Scientist: The target is a BLUF domain protein from Sphaerotilaceae.

Target sequence: MLVRLVYASRARRDLSPHDLQDIVRRSREHNTVEGITGLLCHTDGVFIQVLEGSREAVNVRYKRIVADERHDQCTLIAYEEIGERRFAGWSMGQVNLHRLNPALLLKYGETQKLDPFRMTGRALTTLFEELVTAGAIECH

Starting antibody Fv: VH: QVQLQQPGAELVKPGASVRLSCKASGYNFIGHRIYWVRQRPGQGLQSIGGIFPFDGYANFNERFKTKATLTVDKSSSIAYLQLNSLTSEDSAVYYCTREDHGWFNSYLPYWGQGTLVTVSA VL: DIQMTQTTSSLSASLGDRVTISCRASQDDEYSLNWYQQKPDGTVKLLIYYAKKLFSGVSSRFSGSGSGTDYSLTIKNLEQEDIATYFCQQSFLSKKTFGGGTKLEIK

This is the structural model for those sequences.
């Protein structure tokens, strides 16, 4: 049984570029072993993550993420059973927000600012699919 | 029953190299980082670095980047710490330990018994 | 790098006492703090993780508290088997830093 989980959270402190690279690497390590795929986006102290995998693996991973006190406002935006993965190419792909077109943000959101707490999981998933198509995913 | 088994002692000469082993059992070896920690006589614990067994990616504390090399043998579930160009300052107990973590935070719940390395002419 | 200071290097107490061991981080970085026990034979065990969480199988006589730069480990009803050195450790992603340790002895 495959599921897709979308959540957002706030980092408690500003993160250096090195810290972000370490987060992505550690996420890939866990995801690879557990058969989880997905995307990570970080903007203005807010994390947005899409996780796809087995129900058990994704549920266990999400519980560990929520239990970490180094971020706040952890919000489950969407959780759904799926027939196929949308982001199977990455154990954890990092979204490059320098490629964002403000018109694309208005297509799915209330403003030209990416605010996952005011978006549906469907809107976020579709936005990320468009970013994948536009080549906005960093592999490192 | 997570276990990390280390040999009790190693006696080595100055200028030589030594490779310390850490045999893991009771869990999925490739899925968890193994960290190495040094303790000199009468002193505290110092992190050396860690390795993720699945792909062999290693990170190091800056002071150990040229002294230490980390490797694994996935088929045997053994992690290795190699120490080069040994001096008396490298005489210490060397622990392996398995990391667990959430999102940002981590902790080291399982430790080997440590290997006492003695560098002596 | 963050420095972790355990100002008290050695502490003596009586059986049944309540003792508190302190740890100070050099910066208020909100890094998670963990506590380890090292017995005289060298055996190291995790006691407390993420400042306050008791690790599985650890006696409820142990508790952790603190935030920011100041943390403490409390041991209630001190027992003979609590003779050990106690280390705090800050961990954030791949960065790990230990305090100097506090040796606990029974009078």
């Amino acid at each position: 049984m495959l599921v897709r989980l979308v959540y957002a959270s706030r980092a408690r402190r500003d993160l250096s570029p090195h810290d972000l690279q370490d987060i992505v690497r550690r996420s890939r390590e866990h995801n690879t072993v557990e058969g989880i795929t997905g995307l990570l986006c970080h903007t203005d102290g807010v994390f947005i993550q899409v996780l796809e995998g087995s129900r058990e693996a994704v549920n266990v991973r999400y519980k560990r993420i929520v239990a970490d006190e180094r971020h706040d406002q952890c919000t489950l935006i969407a959780y759904e059973e799926i027939g196929e993965r949308r982001f199977a190419g990455w154990s954890m792909g990092q979204v490059n927000l320098h490629r964002l077109n403000p018109a694309l943000l208005l297509k799915y959101g209330e403003t030209q600012k990416l605010d996952p707490f005011r978006m549906t999981g469907r809107a976020l998933t579709t936005l990320f699919e468009e970013l994948v198509t536009a080549g906005a995913i960093e592999c490192h | 029953q997570v276990q990390l088994q280390q040999p009790g002692a190693e006696l080595v000469k100055p200028g030589a190299s030594v490779r310390l082993s850490c045999k893991a059992s009771g869990y999925n070896f490739i899925g968890h980082r193994i960290y190495w920690v040094r303790q000199r006589p009468g002193q505290g614990l110092q992190s050396i670095g860690g390795i993720f067994p699945f792909d062999g990616y290693a990170n190091f504390n800056e002071r150990f980047k040229t002294k230490a090399t980390l490797t694994v043998d996935k088929s045997s579930s053994i992690a290795y710490l190699q120490l080069n160009s040994l001096t008396s300052e490298d005489s210490a107990v060397y622990y392996c330990t398995r990391e667990d973590h959430g999102w940002f935070n981590s902790y080291l719940p399982y430790w080997g018994q440590g290997t006492l390395v003695t560098v002596s002419a | 790098d963050i420095q972790m200071t355990q100002t008290t290097s050695s502490l003596s107490a009586s059986l049944g006492d309540r003792v508190t061991i302190s740890c100070r981080a050099s910066q208020d970085d909100e890094y998670s703090l963990n506590w380890y026990q090292q017995k005289p034979d060298g055996t190291v065990k995790l006691l407390i993780y993420y400042a306050k969480k008791l690790f599985s199988g650890v006696s409820s006589r142990f508790s952790g508290s603190g935030s920011g730069t100041d943390y403490s480990l409390t041991i209630k009803n001190l027992e003979q088997e609590d003779i050990a050195t106690y280390f705090c450790q800050q961990s954030f992603l791949s960065k790990k830093t230990f305090g100097g340790g506090t040796k606990l002895e029974i009078k």

Colleague: Every structure and effect on binding here comes from computation, not from experiment.

Scientist: Numbering each chain sequentially, what does light-chain L93F do in the first round?

Colleague: Predicted affinity is lower, so the starting design remains the reference. The leucine lies against target D19, D22, I23 and R26, with a backbone hydrogen bond to R26. Phenylalanine loses that bond and the D19 contact, suggesting the ring fits poorly.

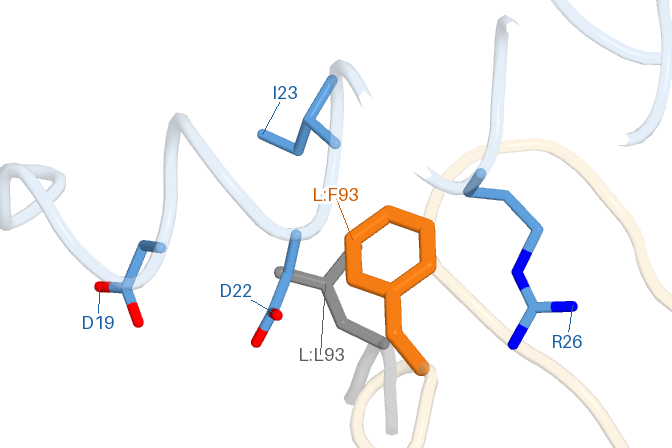
Light-chain L93F beside target D19, D22, I23 and R26, with the old side chain gray, the new one orange and target residues blue. In every panel, a dashed line is a polar contact in that particular model; the description keeps to bonds found in a majority of the models.

Scientist: What about light-chain K95R?

Colleague: Predicted affinity is about the same, and the lysine stays. Arginine turns a glancing contact with target D19 into a salt bridge, but heavy-chain W103 loses contact with target F47, which may offset it.

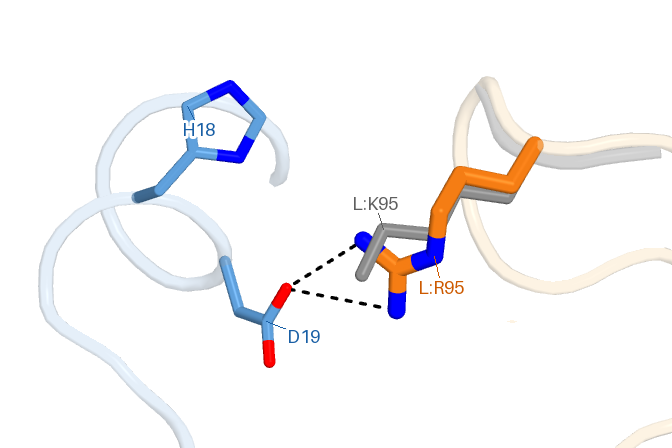
Light-chain K95R with target H18 and D19.

Scientist: And light-chain D29Y?

Colleague: The model sees no real change, so the reference stands. The aspartate only brushes target R13 and R70, whereas tyrosine rests on R13 and makes a backbone hydrogen bond to R70. In exchange, light-chain E30 loses its salt bridge to target R12, and heavy-chain N105 loosens its hold on target D68.

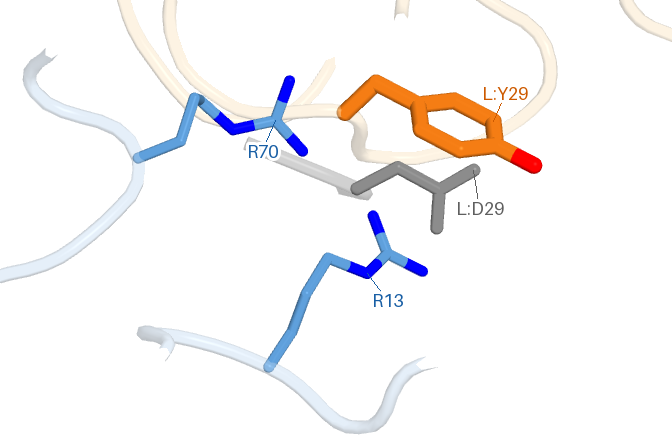
Light-chain D29Y with target R13 and R70.

Scientist: How does heavy-chain Y35D fare?

Colleague: It is about as likely to bind, by the model, and is not kept. The tyrosine hardly reaches target R26, and aspartate makes no lasting contact, so its charge apparently goes unused.

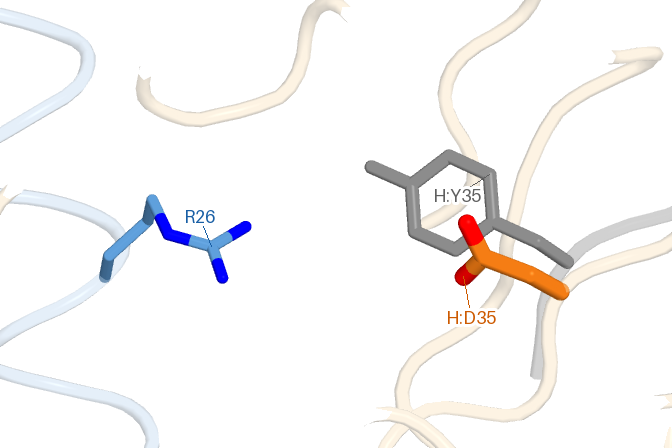
Heavy-chain Y35D with target R26.

Scientist: What happens with heavy-chain H101D?

Colleague: Predicted affinity is higher, and this becomes the reference. The histidine, in CDR-H3, sits against target R26 and H30 and hydrogen-bonds to H30. Aspartate keeps a hydrogen bond there and adds a salt bridge to R26, so a negative charge seems to suit this arginine-rich helix. Heavy-chain R33 also gains contacts with both residues, though heavy-chain D55 loses its salt bridge to target R25.

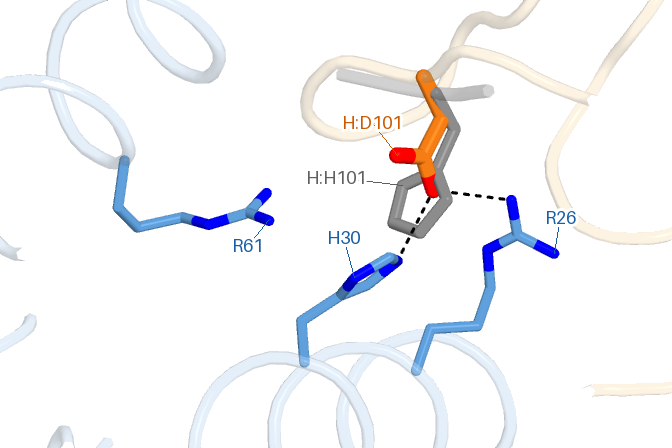
Heavy-chain H101D with target R26, H30 and R61.

Scientist: And heavy-chain H32T?

Colleague: The design is less likely to bind, by the model, so the histidine stays. It only grazes target R64, and threonine has no stable contact. The cost may be indirect, since neighboring heavy-chain R33 loses its packing on target R26 and its hydrogen bond to H30.

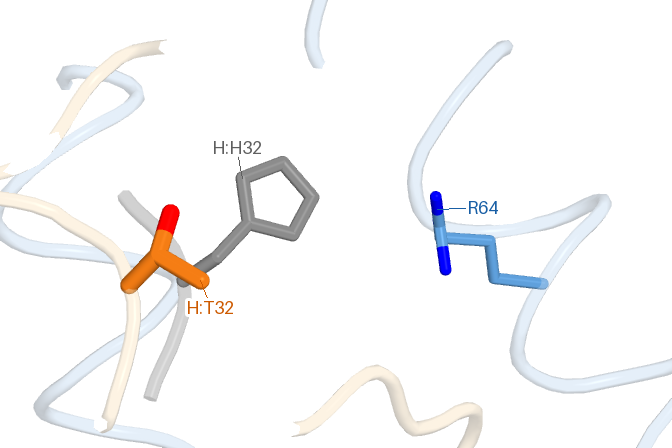
Heavy-chain H32T with target R64.

Scientist: What does heavy-chain D55L do?

Colleague: Predicted affinity is far lower, and the substitution is dropped. The aspartate in CDR-H2 sits against target E29, so removing that like charge might seem helpful. But the model cannot place the leucine variant on the target with confidence, which leaves the cause unknown.

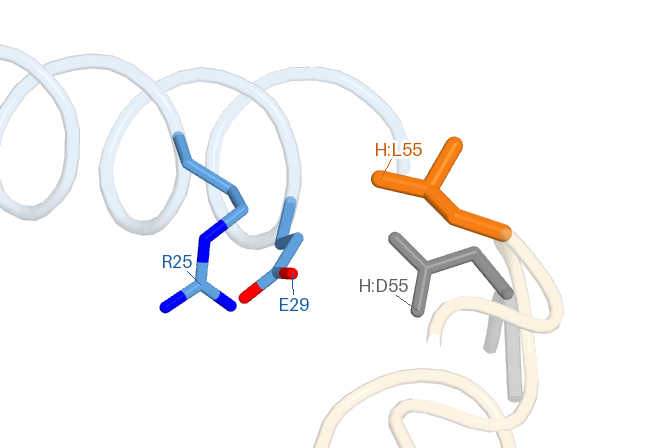
Heavy-chain D55L with target R25 and E29.

Scientist: How about heavy-chain G31D?

Colleague: That lowers predicted affinity, and the reference is unchanged. Glycine is only just in reach of target H30 and V33. Aspartate settles against V33, a hydrophobic partner with nothing to offer a charge. Heavy-chain F54 loses V33, and heavy-chain R33 loses contacts with target R26 and H30, which probably outweighs the gains elsewhere.

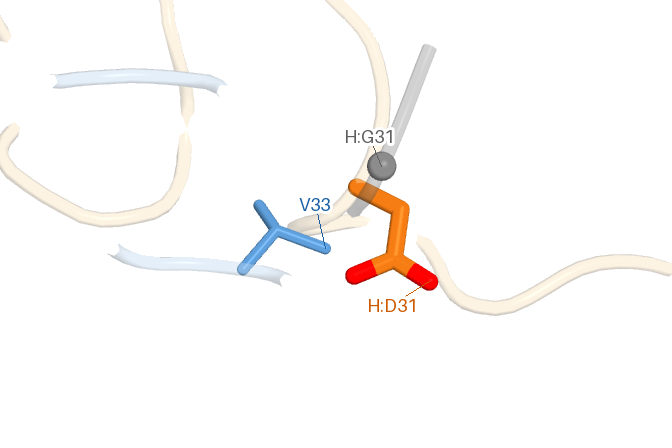
Heavy-chain G31D with target V33.

Scientist: What comes of heavy-chain D100E?

Colleague: By the model, binding is more likely, making this the new reference. The aspartate has no consistent partner, while glutamate forms a salt bridge with target R64. The charge is the same, so the extra reach is the likely cause. Heavy-chain D101 and G102 also gain backbone hydrogen bonds, to target R64 and R61 respectively.

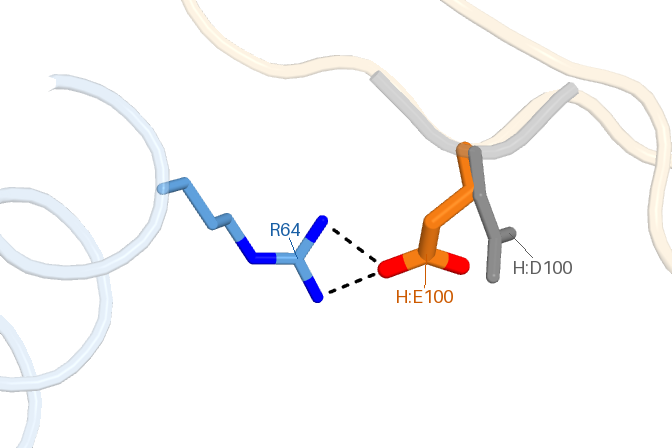
Heavy-chain D100E with target R64.

Scientist: And heavy-chain W103L?

Colleague: Predicted affinity is higher, so leucine joins the reference. Tryptophan contacts target I23, L40, F47, Q49, I65, D68 and H71. Leucine packs against just I23 and I65, and keeps the backbone hydrogen bond to D68. Meanwhile, light-chain Y50 comes to rest on target A67 and D68, and heavy-chain I30 on target V33. Perhaps the smaller side chain lets the antibody seat better.

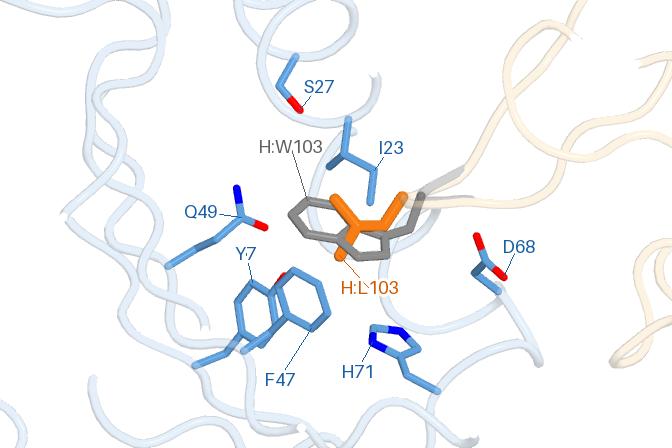
Heavy-chain W103L with target Y7, I23, S27, F47, Q49, D68 and H71.

Scientist: What about light-chain D29V?

Colleague: The design is far less likely to bind, by the model, and the aspartate stays. In the current reference it makes a backbone hydrogen bond to target R70, while valine has no steady contact. Heavy-chain R33 also loses its contacts with target R26. Tyrosine made that R70 bond and was tolerated in the starting design, so backbone shape may matter more than charge here, and branched valine may distort it.

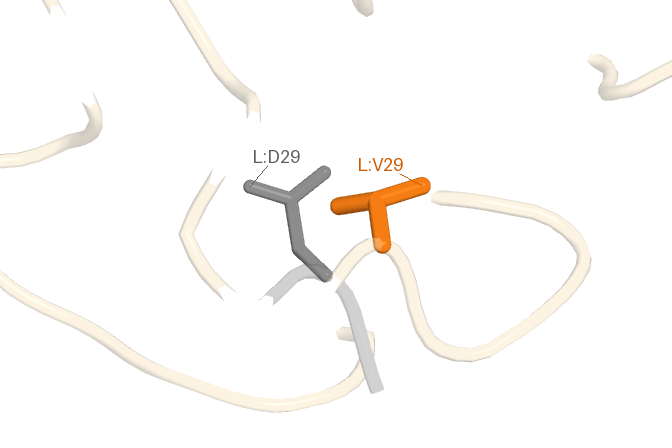
Light-chain D29V, with no target residue near enough to be drawn.

Scientist: How does light-chain E30S compare?

Colleague: Predicted affinity hardly moves, and the reference holds. The glutamate in CDR-L1 forms salt bridges with target R13 and R70, whereas serine merely skims target E69 and R70. Those bridges seem to add little overall, perhaps because water competes for the charges.

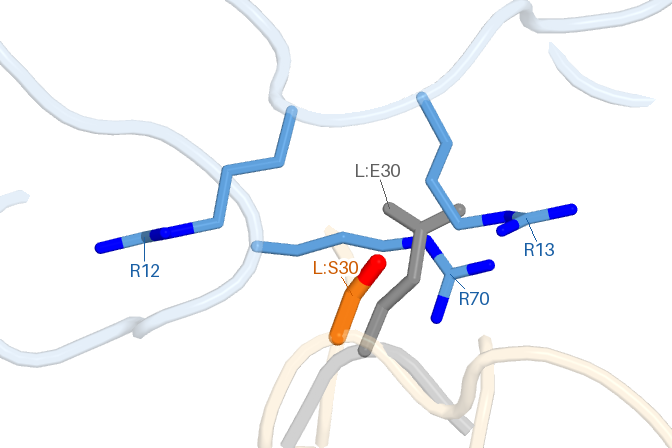
Light-chain E30S with target R12, R13 and R70.

Scientist: And heavy-chain S106Y?

Colleague: Predicted affinity is much lower, so the serine stays. It scarcely meets target R26, while tyrosine presses against it. Heavy-chain R33 loses its hydrogen bond to that residue's backbone, and heavy-chain I30 leaves target V33. The ring may crowd an already busy site and shift the antibody.

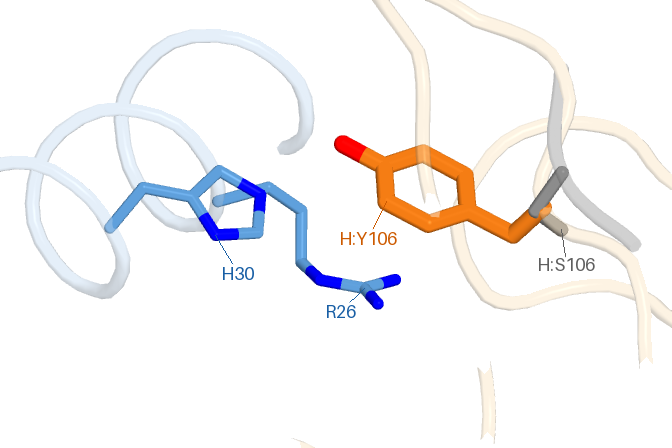
Heavy-chain S106Y with target R26 and H30.

Scientist: What does light-chain E30F do?

Colleague: Binding is less likely, by the model, and it is not adopted. Phenylalanine lies against target R12 and R13 in place of the salt bridges to R13 and R70. Serine gave up those bridges without a clear penalty, so the bulky ring is the likelier problem. Heavy-chain L103 also trades its contact with target I65 for F47, hinting at a shifted fit.

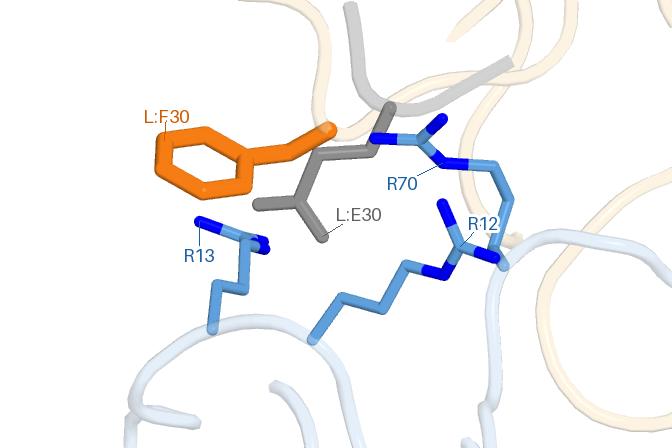
Light-chain E30F with target R12, R13 and R70.

Scientist: And heavy-chain R33Y?

Colleague: Predicted affinity is essentially unchanged, so the arginine stays. It forms a salt bridge with target E29 and hydrogen bonds to H30 and the R26 backbone, but sits near the positive R25 and R26. Tyrosine lies against R26 and E29 and hydrogen-bonds to E29. Relief from repulsion may balance the lost bonds.

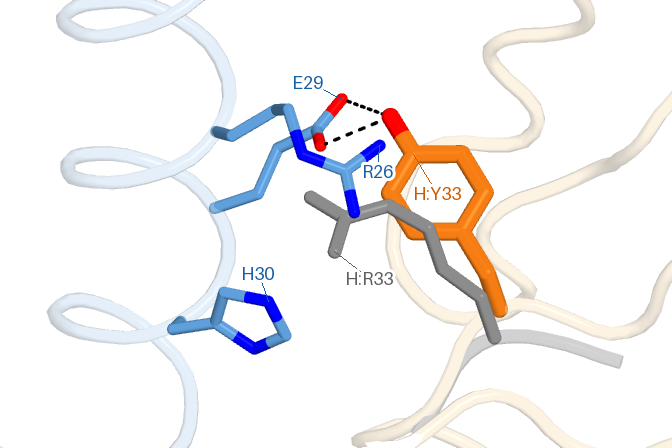
Heavy-chain R33Y with target R26, E29 and H30.

Scientist: Which design comes out best overall?

Colleague: The one carrying heavy-chain H101D, D100E and W103L, all in CDR-H3. Its predicted affinity is far higher than the starting design's, and the model is confident of its interface.

Final sequence: VH: QVQLQQPGAELVKPGASVRLSCKASGYNFIGHRIYWVRQRPGQGLQSIGGIFPFDGYANFNERFKTKATLTVDKSSSIAYLQLNSLTSEDSAVYYCTREEDGLFNSYLPYWGQGTLVTVSA VL: DIQMTQTTSSLSASLGDRVTISCRASQDDEYSLNWYQQKPDGTVKLLIYYAKKLFSGVSSRFSGSGSGTDYSLTIKNLEQEDIATYFCQQSFLSKKTFGGGTKLEIK

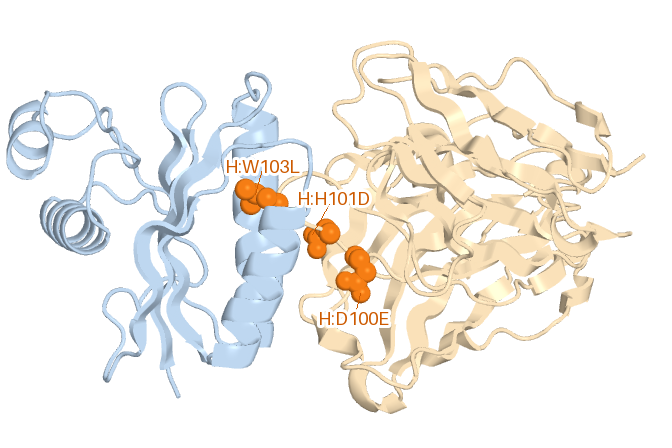
The whole final complex, with the target pale blue, the binder pale orange and side chains that differ from the start as orange spheres.

Scientist: So what does this target want from a binder?

Colleague: The predictions favor acidic side chains that reach its helical arginines: heavy-chain E99 and D101 for target R26, D101 also for R61, and E100 for R64. Beside them, they favor leucine over tryptophan at heavy-chain 103, against target I23 and I65. Heavy-chain F104, never varied, packs against target L15, I23 and F47, and heavy-chain residues 103 to 105 hold target D68 through backbone hydrogen bonds.

Heavy-chain 33 accepts arginine or tyrosine, and light-chain 30 glutamate or serine. The predictions favor keeping heavy-chain G31, H32 and D55, and avoiding valine at light-chain 29 and aromatic rings at light-chain 30, light-chain 93 and heavy-chain 106.